Side-chain replacements in a nanobody modelled against CutC

An arginine on a strand of CutC, a PF03932 family protein, marked the binding site, where it sat close to a tyrosine and a glutamate of the same chain. All structures here were computed, and every statement about binding is a prediction drawn from a modelled interface, not a measurement.

Target sequence: MFTFEACVKNLKEALKAEKLGANRIELCDNLSEGGTTPSYGTIIMAKQKLNIPIMVIVRPRGGDFLYSDVEFEIMKKEIELCKSLGIYGVVFGILNEDKNIDVKRTKDLVDLAKPMQVTFNMAFDEVYDKEKALEQLIKIGVDRVLTKGGAASATDGKEIIKNLIKKSNGKIIILPGGDITKNNYEAFGKYVGAEEFHGTKIVGKLD

Starting nanobody sequence: DVQLQASGGGSVQAGGSLRLSCVASQNILSYAENGWYRQVPGSQRERVALIEGGYTEYAGSVEGRFTISRDNAKNSIYLQMNNLKPEDSAVYYCRALYRGAYWGQGTQVTVSS

The predicted pose of the binder on its target:
Amino acid sequence: MFTFEACVKNLKEALKAEKLGANRIELCDNLSEGGTTPSYGTIIMAKQKLNIPIMVIVRPRGGDFLYSDVEFEIMKKEIELCKSLGIYGVVFGILNEDKNIDVKRTKDLVDLAKPMQVTFNMAFDEVYDKEKALEQLIKIGVDRVLTKGGAASATDGKEIIKNLIKKSNGKIIILPGGDITKNNYEAFGKYVGAEEFHGTKIVGKLD
Amino acid sequence: DVQLQASGGGSVQAGGSLRLSCVASQNILSYAENGWYRQVPGSQRERVALIEGGYTEYAGSVEGRFTISRDNAKNSIYLQMNNLKPEDSAVYYCRALYRGAYWGQGTQVTVSS
């Protein structure tokens, strides 16, 4: 029994992903930039039209995860909006200049997002000491970590992902992503011990 | 810190029904990933039902016979098990994932032929 989180770039893809068997979606815009926060109208209509849980990406721009004070304020407002709309969860990631988790600002956003679920995004892949970062995210109260194991794909990062799953000890979900499809998820999941997968093709072609 | 307490196990004949209950100590189940798992001695624990938000999912072996539900006012999830088979005999565990993973203690289900 596996959980498929489809990464989608608009409402049309979200609806198709649900029809194709997705168990949850990550609702994004601008997937060519790795995903940015979708518009208010997209979020509202997704909430109204979908029956599966919605994770909304909270990412004010593409590029790095080193956000200014103004960008951080934008992220807070987007989380407040999602919370007021009854959205199931949010996805974000913030790093310090030294390629570590920004623990203080991450905790501030996680606390603000309560009671919503929180996924820490692929900013995690840029962190050098992933085991320390995982311990920090567990302590903060993050529900999931989206990762490809610091590699070009989840398959290439499978040894790191397997170790992170072991180290999590059931206290946080490691959510593998990066070139995981309906054709490779089962063998990959059995190897690393994952039951949840993230991908743009995890339930097949959406365009 | 969330505590889960599972109950409702017992013995029934094949074709019978049981309803399992799991009560959470805090009002978080509407935002948790909630599930029922089962384990026979010597085997891995398997997830048989999931409820996350308004969404439900079932293992193929129990689909159409088991129903998971949530009552937020009672901080509870349930597993209605109908048309029980001897293969359904196991210890059943509830789990809630919300800022950590929380497990109930097991409740035994025994189905005789």

Residues are numbered sequentially along each chain, not by an antibody scheme. Each candidate was made from and compared with the template, the best design up to that point.

The first candidate carried R99N in CDR3. Binder Arg99 had formed a salt bridge with target Asp143 and hydrogen bonds to the backbone of Val110, Met116 and Gly141. The replacement was predicted to impair binding severely. No reliable pose emerged, probably because a short, neutral asparagine could supply neither the reach nor the charge.

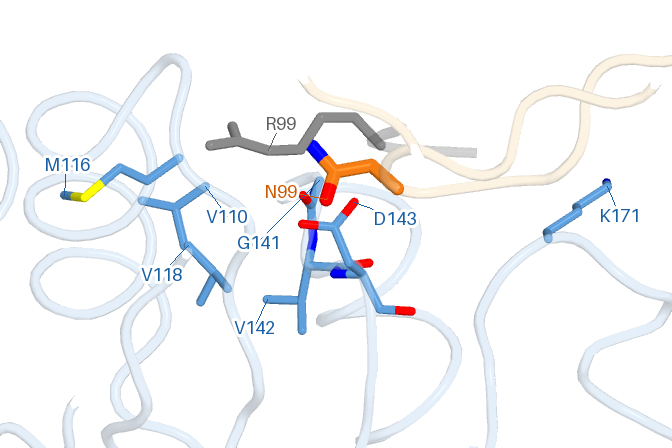
R99N laid onto the template pose near target Val110, Met116, Gly141 and Asp143, with the old side chain gray, the new one orange and target residues blue. Each close-up shows one of several predicted models, with close polar atoms joined by dashes; the text follows the consensus of the predictions, so the two can differ.

G54M altered a CDR2 glycine that had no steady target contact. It was predicted to destabilize the complex, and the candidate could not be placed with confidence. Contacts did not explain this, although the loop may need glycine's flexibility.

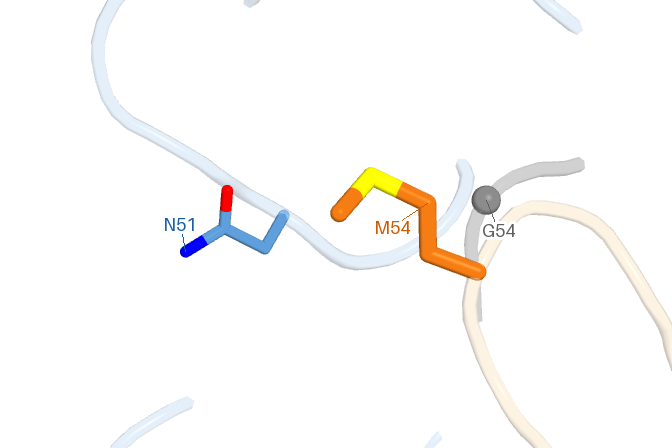
G54M beside target Asn51.

In CDR3, G100E replaced a glycine that only grazed target Lys171. Affinity was expected to fall sharply. The model gave no dependable pose and thus no evidence of a salt bridge to the lysine; the loop may have accommodated a side chain poorly here.

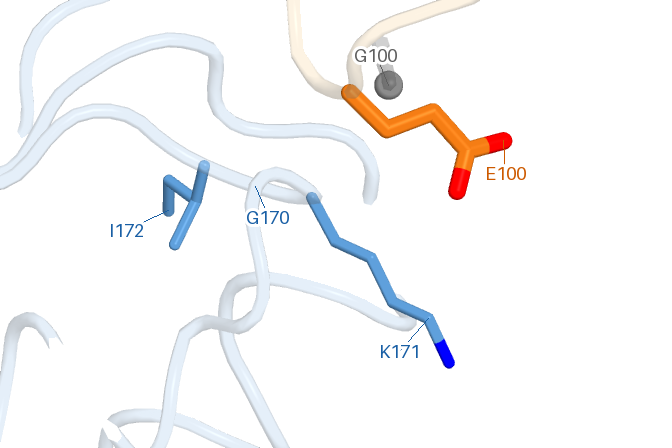
G100E laid onto the template pose near target Gly170, Lys171 and Ile172.

E57N changed a CDR2 glutamate that packed against target Met1 and hydrogen-bonded to Asn23. This candidate was predicted to stabilize the complex greatly and became the template. Asn57 kept the Met1 contact and bonded to the backbone of target Phe2 instead. Binder Arg47, in the framework, gained a bond to the Met1 backbone, and binder Tyr31 gained packing on target Tyr88. A compact, neutral amide apparently suited the target's N-terminus better than an acid.

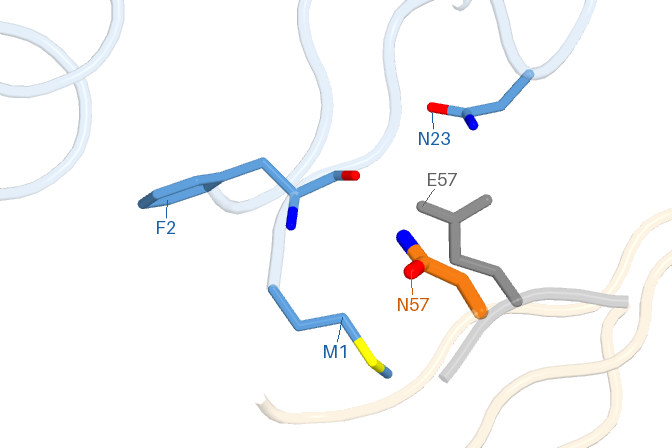
E57N with target Met1, Phe2 and Asn23.

G53L and Y98V were tested together. In CDR2, Gly53 had brushed target Pro53 and Tyr88, while in CDR3, Tyr98 had rested on target Pro115 and bonded to its backbone. The pair was predicted to impair binding greatly and left the pose uncertain. Crowding by leucine or loss of the tyrosine contacts could have been responsible.

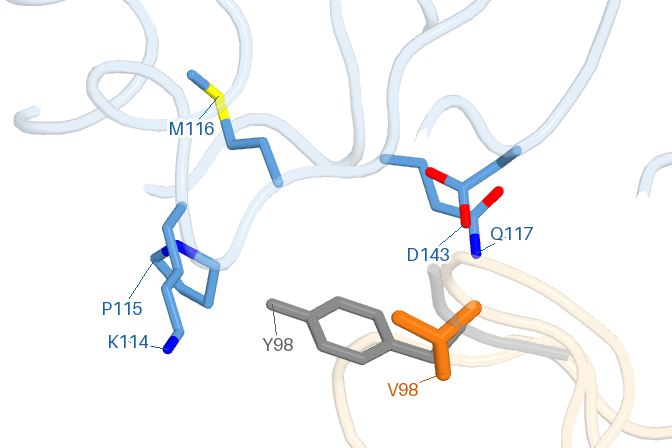
Y98V laid onto the template pose near target Lys114, Pro115 and Met116.

Another candidate combined G54N with R99A. Gly54 had lightly touched target Asn51, and Arg99 had engaged Val110, Met116, Gly141 and Asp143. A large loss of affinity was expected, and no trustworthy pose was found. Removing the arginine was a plausible cause, given R99N, but the glycine replacement may have contributed.

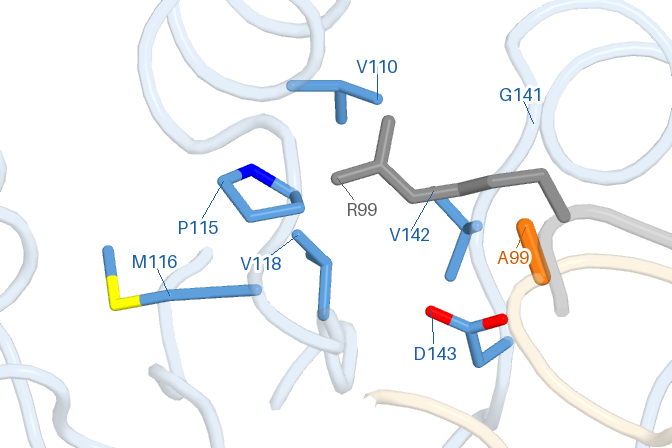
R99A laid onto the template pose near target Val110, Met116, Gly141 and Asp143.

Y31V replaced a CDR1 tyrosine that lay against target Tyr88, Pro115 and Met116 and bonded through its backbone to Gln117. It was predicted to destabilize the complex strongly. The binding mode was unresolved, but valine was probably too small to cover the same surface.

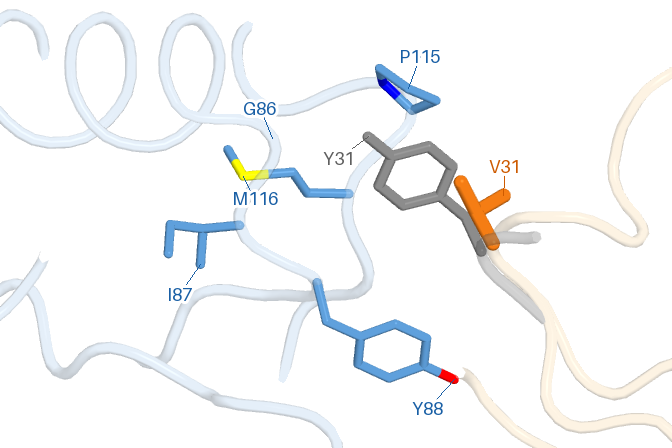
Y31V laid onto the template pose near target Tyr88, Pro115 and Met116.

E52D was paired with N57E, both in CDR2. Glu52 had formed salt bridges with target Arg24 and Arg144, packed on Pro53 and Tyr88, and hydrogen-bonded to Tyr88; Asn57 had contacted Met1 and Phe2. Together they were expected to reduce affinity greatly, with no reliable pose. Undoing E57N probably accounted for part of the loss.

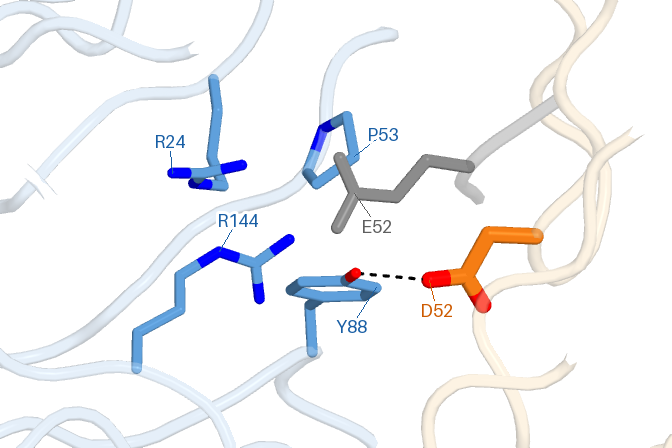
E52D with target Arg24, Pro53, Tyr88 and Arg144.

Y31P put proline in place of the ring that met target Tyr88, Pro115 and Met116. The candidate was predicted to impair binding severely and could not be positioned confidently. Like valine, proline lacked a broad aromatic face, and it may also have distorted CDR1.

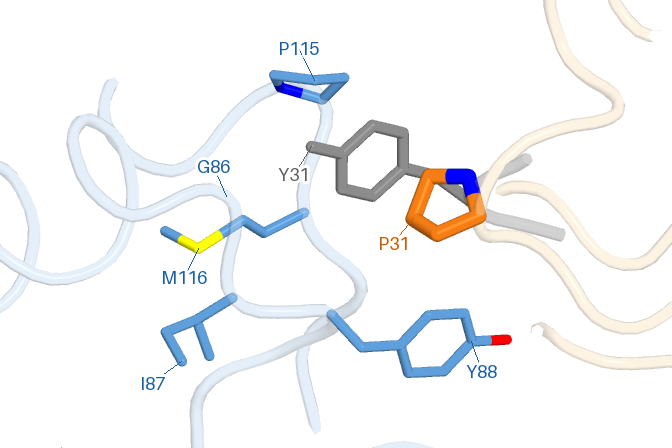
Y31P laid onto the template pose near target Tyr88, Pro115 and Met116.

E52D was then tested alone, shortening the glutamate that contacted target Arg24, Arg144, Pro53 and Tyr88. It was predicted to destabilize the complex. Asp52 retained both salt bridges and the hydrogen bond, but lost the packing on Pro53 and Tyr88 and lay near the like charge of target Glu196. Salt bridges alone therefore seemed insufficient here.

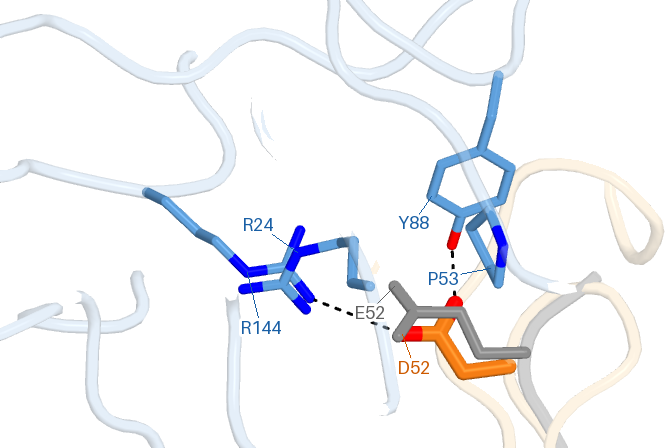
E52D among target Arg24, Pro53, Tyr88 and Arg144.

Y31F and E52Y came together, removing the hydroxyl from the ring on target Tyr88, Pro115 and Met116 and replacing the acid that bridged Arg24 and Arg144. The combination was predicted to improve binding and became the template. Phe31 touched only Pro115, and Tyr52 packed on Pro53 and Tyr88 without salt bridges. Binder Arg47 gained packing on target Glu195 and a salt bridge with Glu196, and binder Ala59 reached Met1, while Asn57 and Tyr98 lost their bonds to the target backbone. Aromatic packing may have outweighed the lost polar contacts, though this candidate could not apportion the credit.

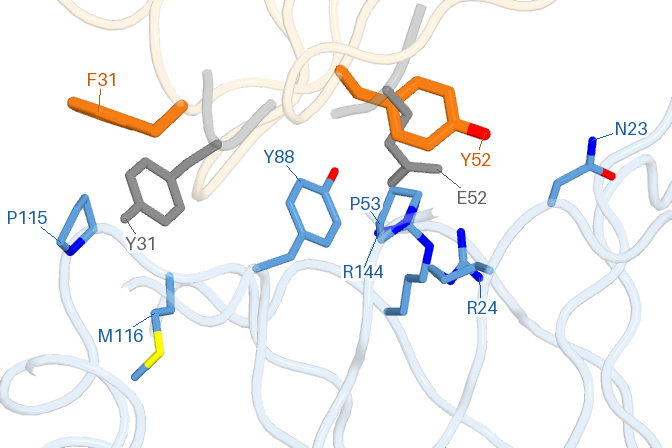
E52Y and Y31F with target Arg24, Pro53, Tyr88, Pro115 and Arg144.

N57D and G100Y were combined, at residues that had packed on target Met1 and skimmed Lys171, respectively. Affinity was expected to drop substantially. Asp57 kept Met1 and bonded to Asn23, as the original glutamate had, and Tyr100 packed on target Ile138 and Lys171. The added contacts did not explain the loss, which could have reflected the returning acid, the missing glycine or both.

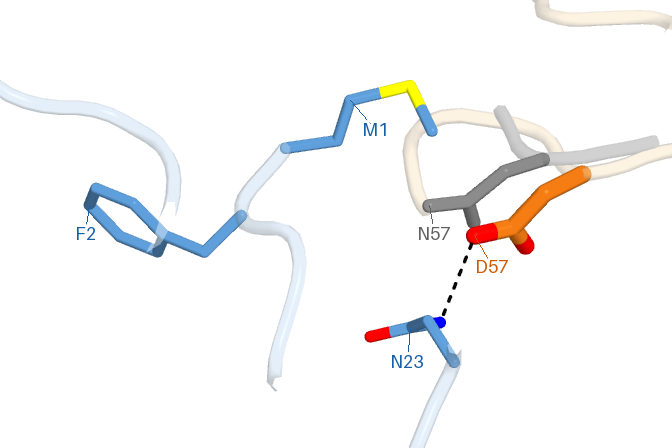
N57D with target Met1, Phe2 and Asn23.

Y52L exchanged the ring lying on target Pro53 and Tyr88 for an aliphatic side chain. This was predicted to impair binding. Leu52 touched the same residues, but binder Arg47 lost its contacts with Glu195 and Glu196. A flat ring may have seated the binder better than a branched chain.

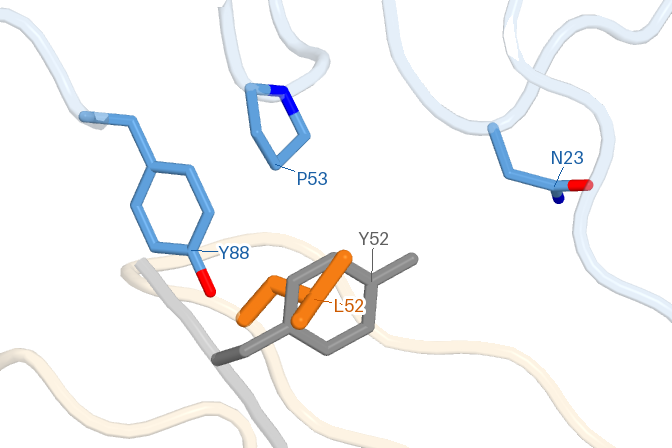
Y52L with target Asn23, Pro53 and Tyr88.

F31Y restored the hydroxyl to the ring packed on target Pro115. Predicted affinity was essentially unchanged, and the template was retained. Tyr31 kept Pro115 and regained its backbone bond to Gln117; Asn57 recovered its bond to Phe2, and Ala59 left Met1. The hydroxyl thus appeared dispensable, pointing to E52Y as the source of the earlier paired gain.

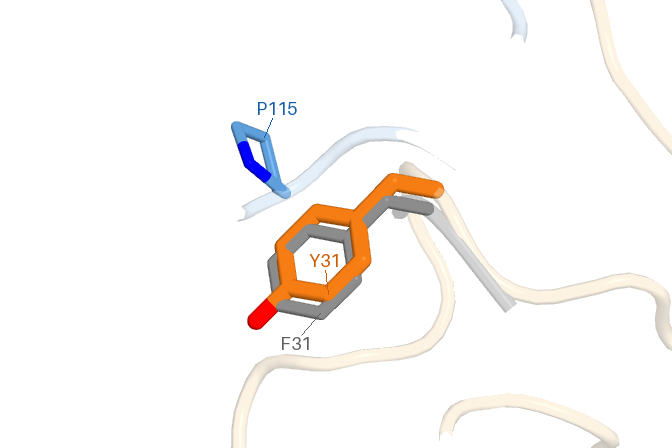
F31Y against target Pro115.

Y52R introduced a positive charge where tyrosine had covered target Pro53 and Tyr88. The complex was predicted to be strongly destabilized. Arg52 kept that packing but approached target Arg24, and binder Arg47 again lost Glu195 and Glu196. Charge repulsion probably explained why the penalty exceeded that of leucine.

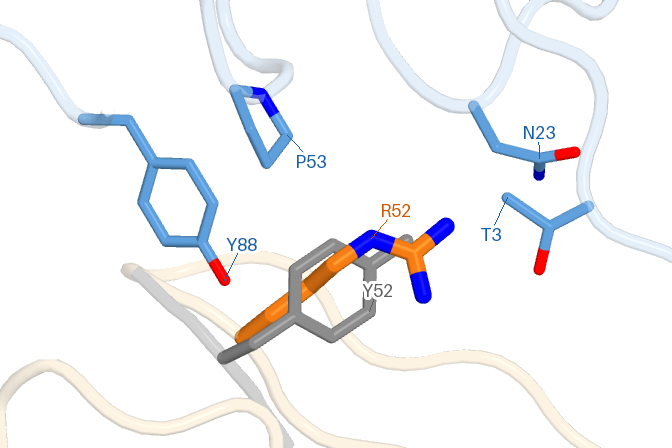
Y52R with target Thr3, Asn23, Pro53 and Tyr88.

E33D shortened a CDR1 glutamate that formed a salt bridge with target Arg144 while lying near Glu196. It was expected to enhance affinity and became the template. Asp33 kept the bridge, remained near Glu196 and added a hydrogen bond to target Tyr88. Binder Tyr98 regained its bond to the Pro115 backbone, although Arg47 lost its salt bridge with Glu196. The shorter acid probably fitted better between Arg144 and Tyr88.

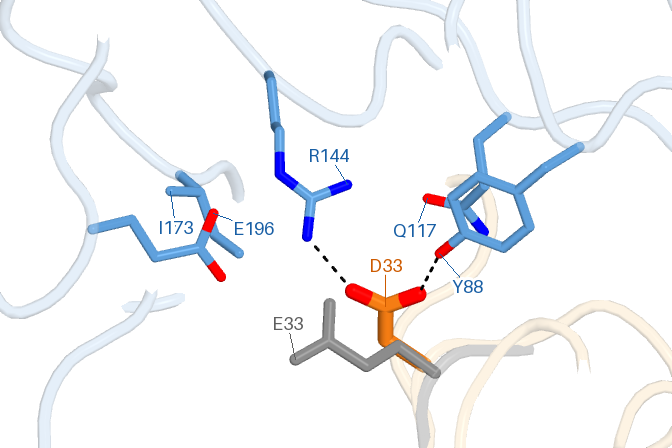
E33D with target Tyr88, Arg144 and Glu196.

The best design overall carried Y31F, E33D, E52Y and E57N. It had a confidently modelled interface and was predicted to improve binding greatly over the starting nanobody.

Final sequence: DVQLQASGGGSVQAGGSLRLSCVASQNILSFADNGWYRQVPGSQRERVALIYGGYTNYAGSVEGRFTISRDNAKNSIYLQMNNLKPEDSAVYYCRALYRGAYWGQGTQVTVSS

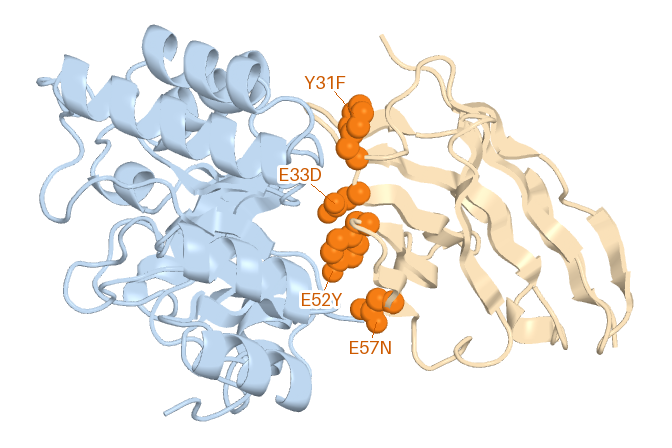
The final complex, with the target pale blue, the binder pale orange and side chains that differ from the start as orange spheres.

Overall, the predictions favored aromatic rings at binder position 31, against target Pro115, and at position 52, against Pro53 and Tyr88. They favored a short acid at 33 for Arg144 and Tyr88, a neutral amide at 57 beside Met1, and arginine at 99 for Asp143 and the nearby backbone. Binder Arg47, Leu50, Tyr55, Leu97 and Tyr98 completed the interface but were never replaced individually. The predictions argued against small nonaromatic residues at 31, a positive charge at 52, acids at 57, shortening Arg99, and replacing Gly54 or Gly100, with weaker evidence for keeping Gly53.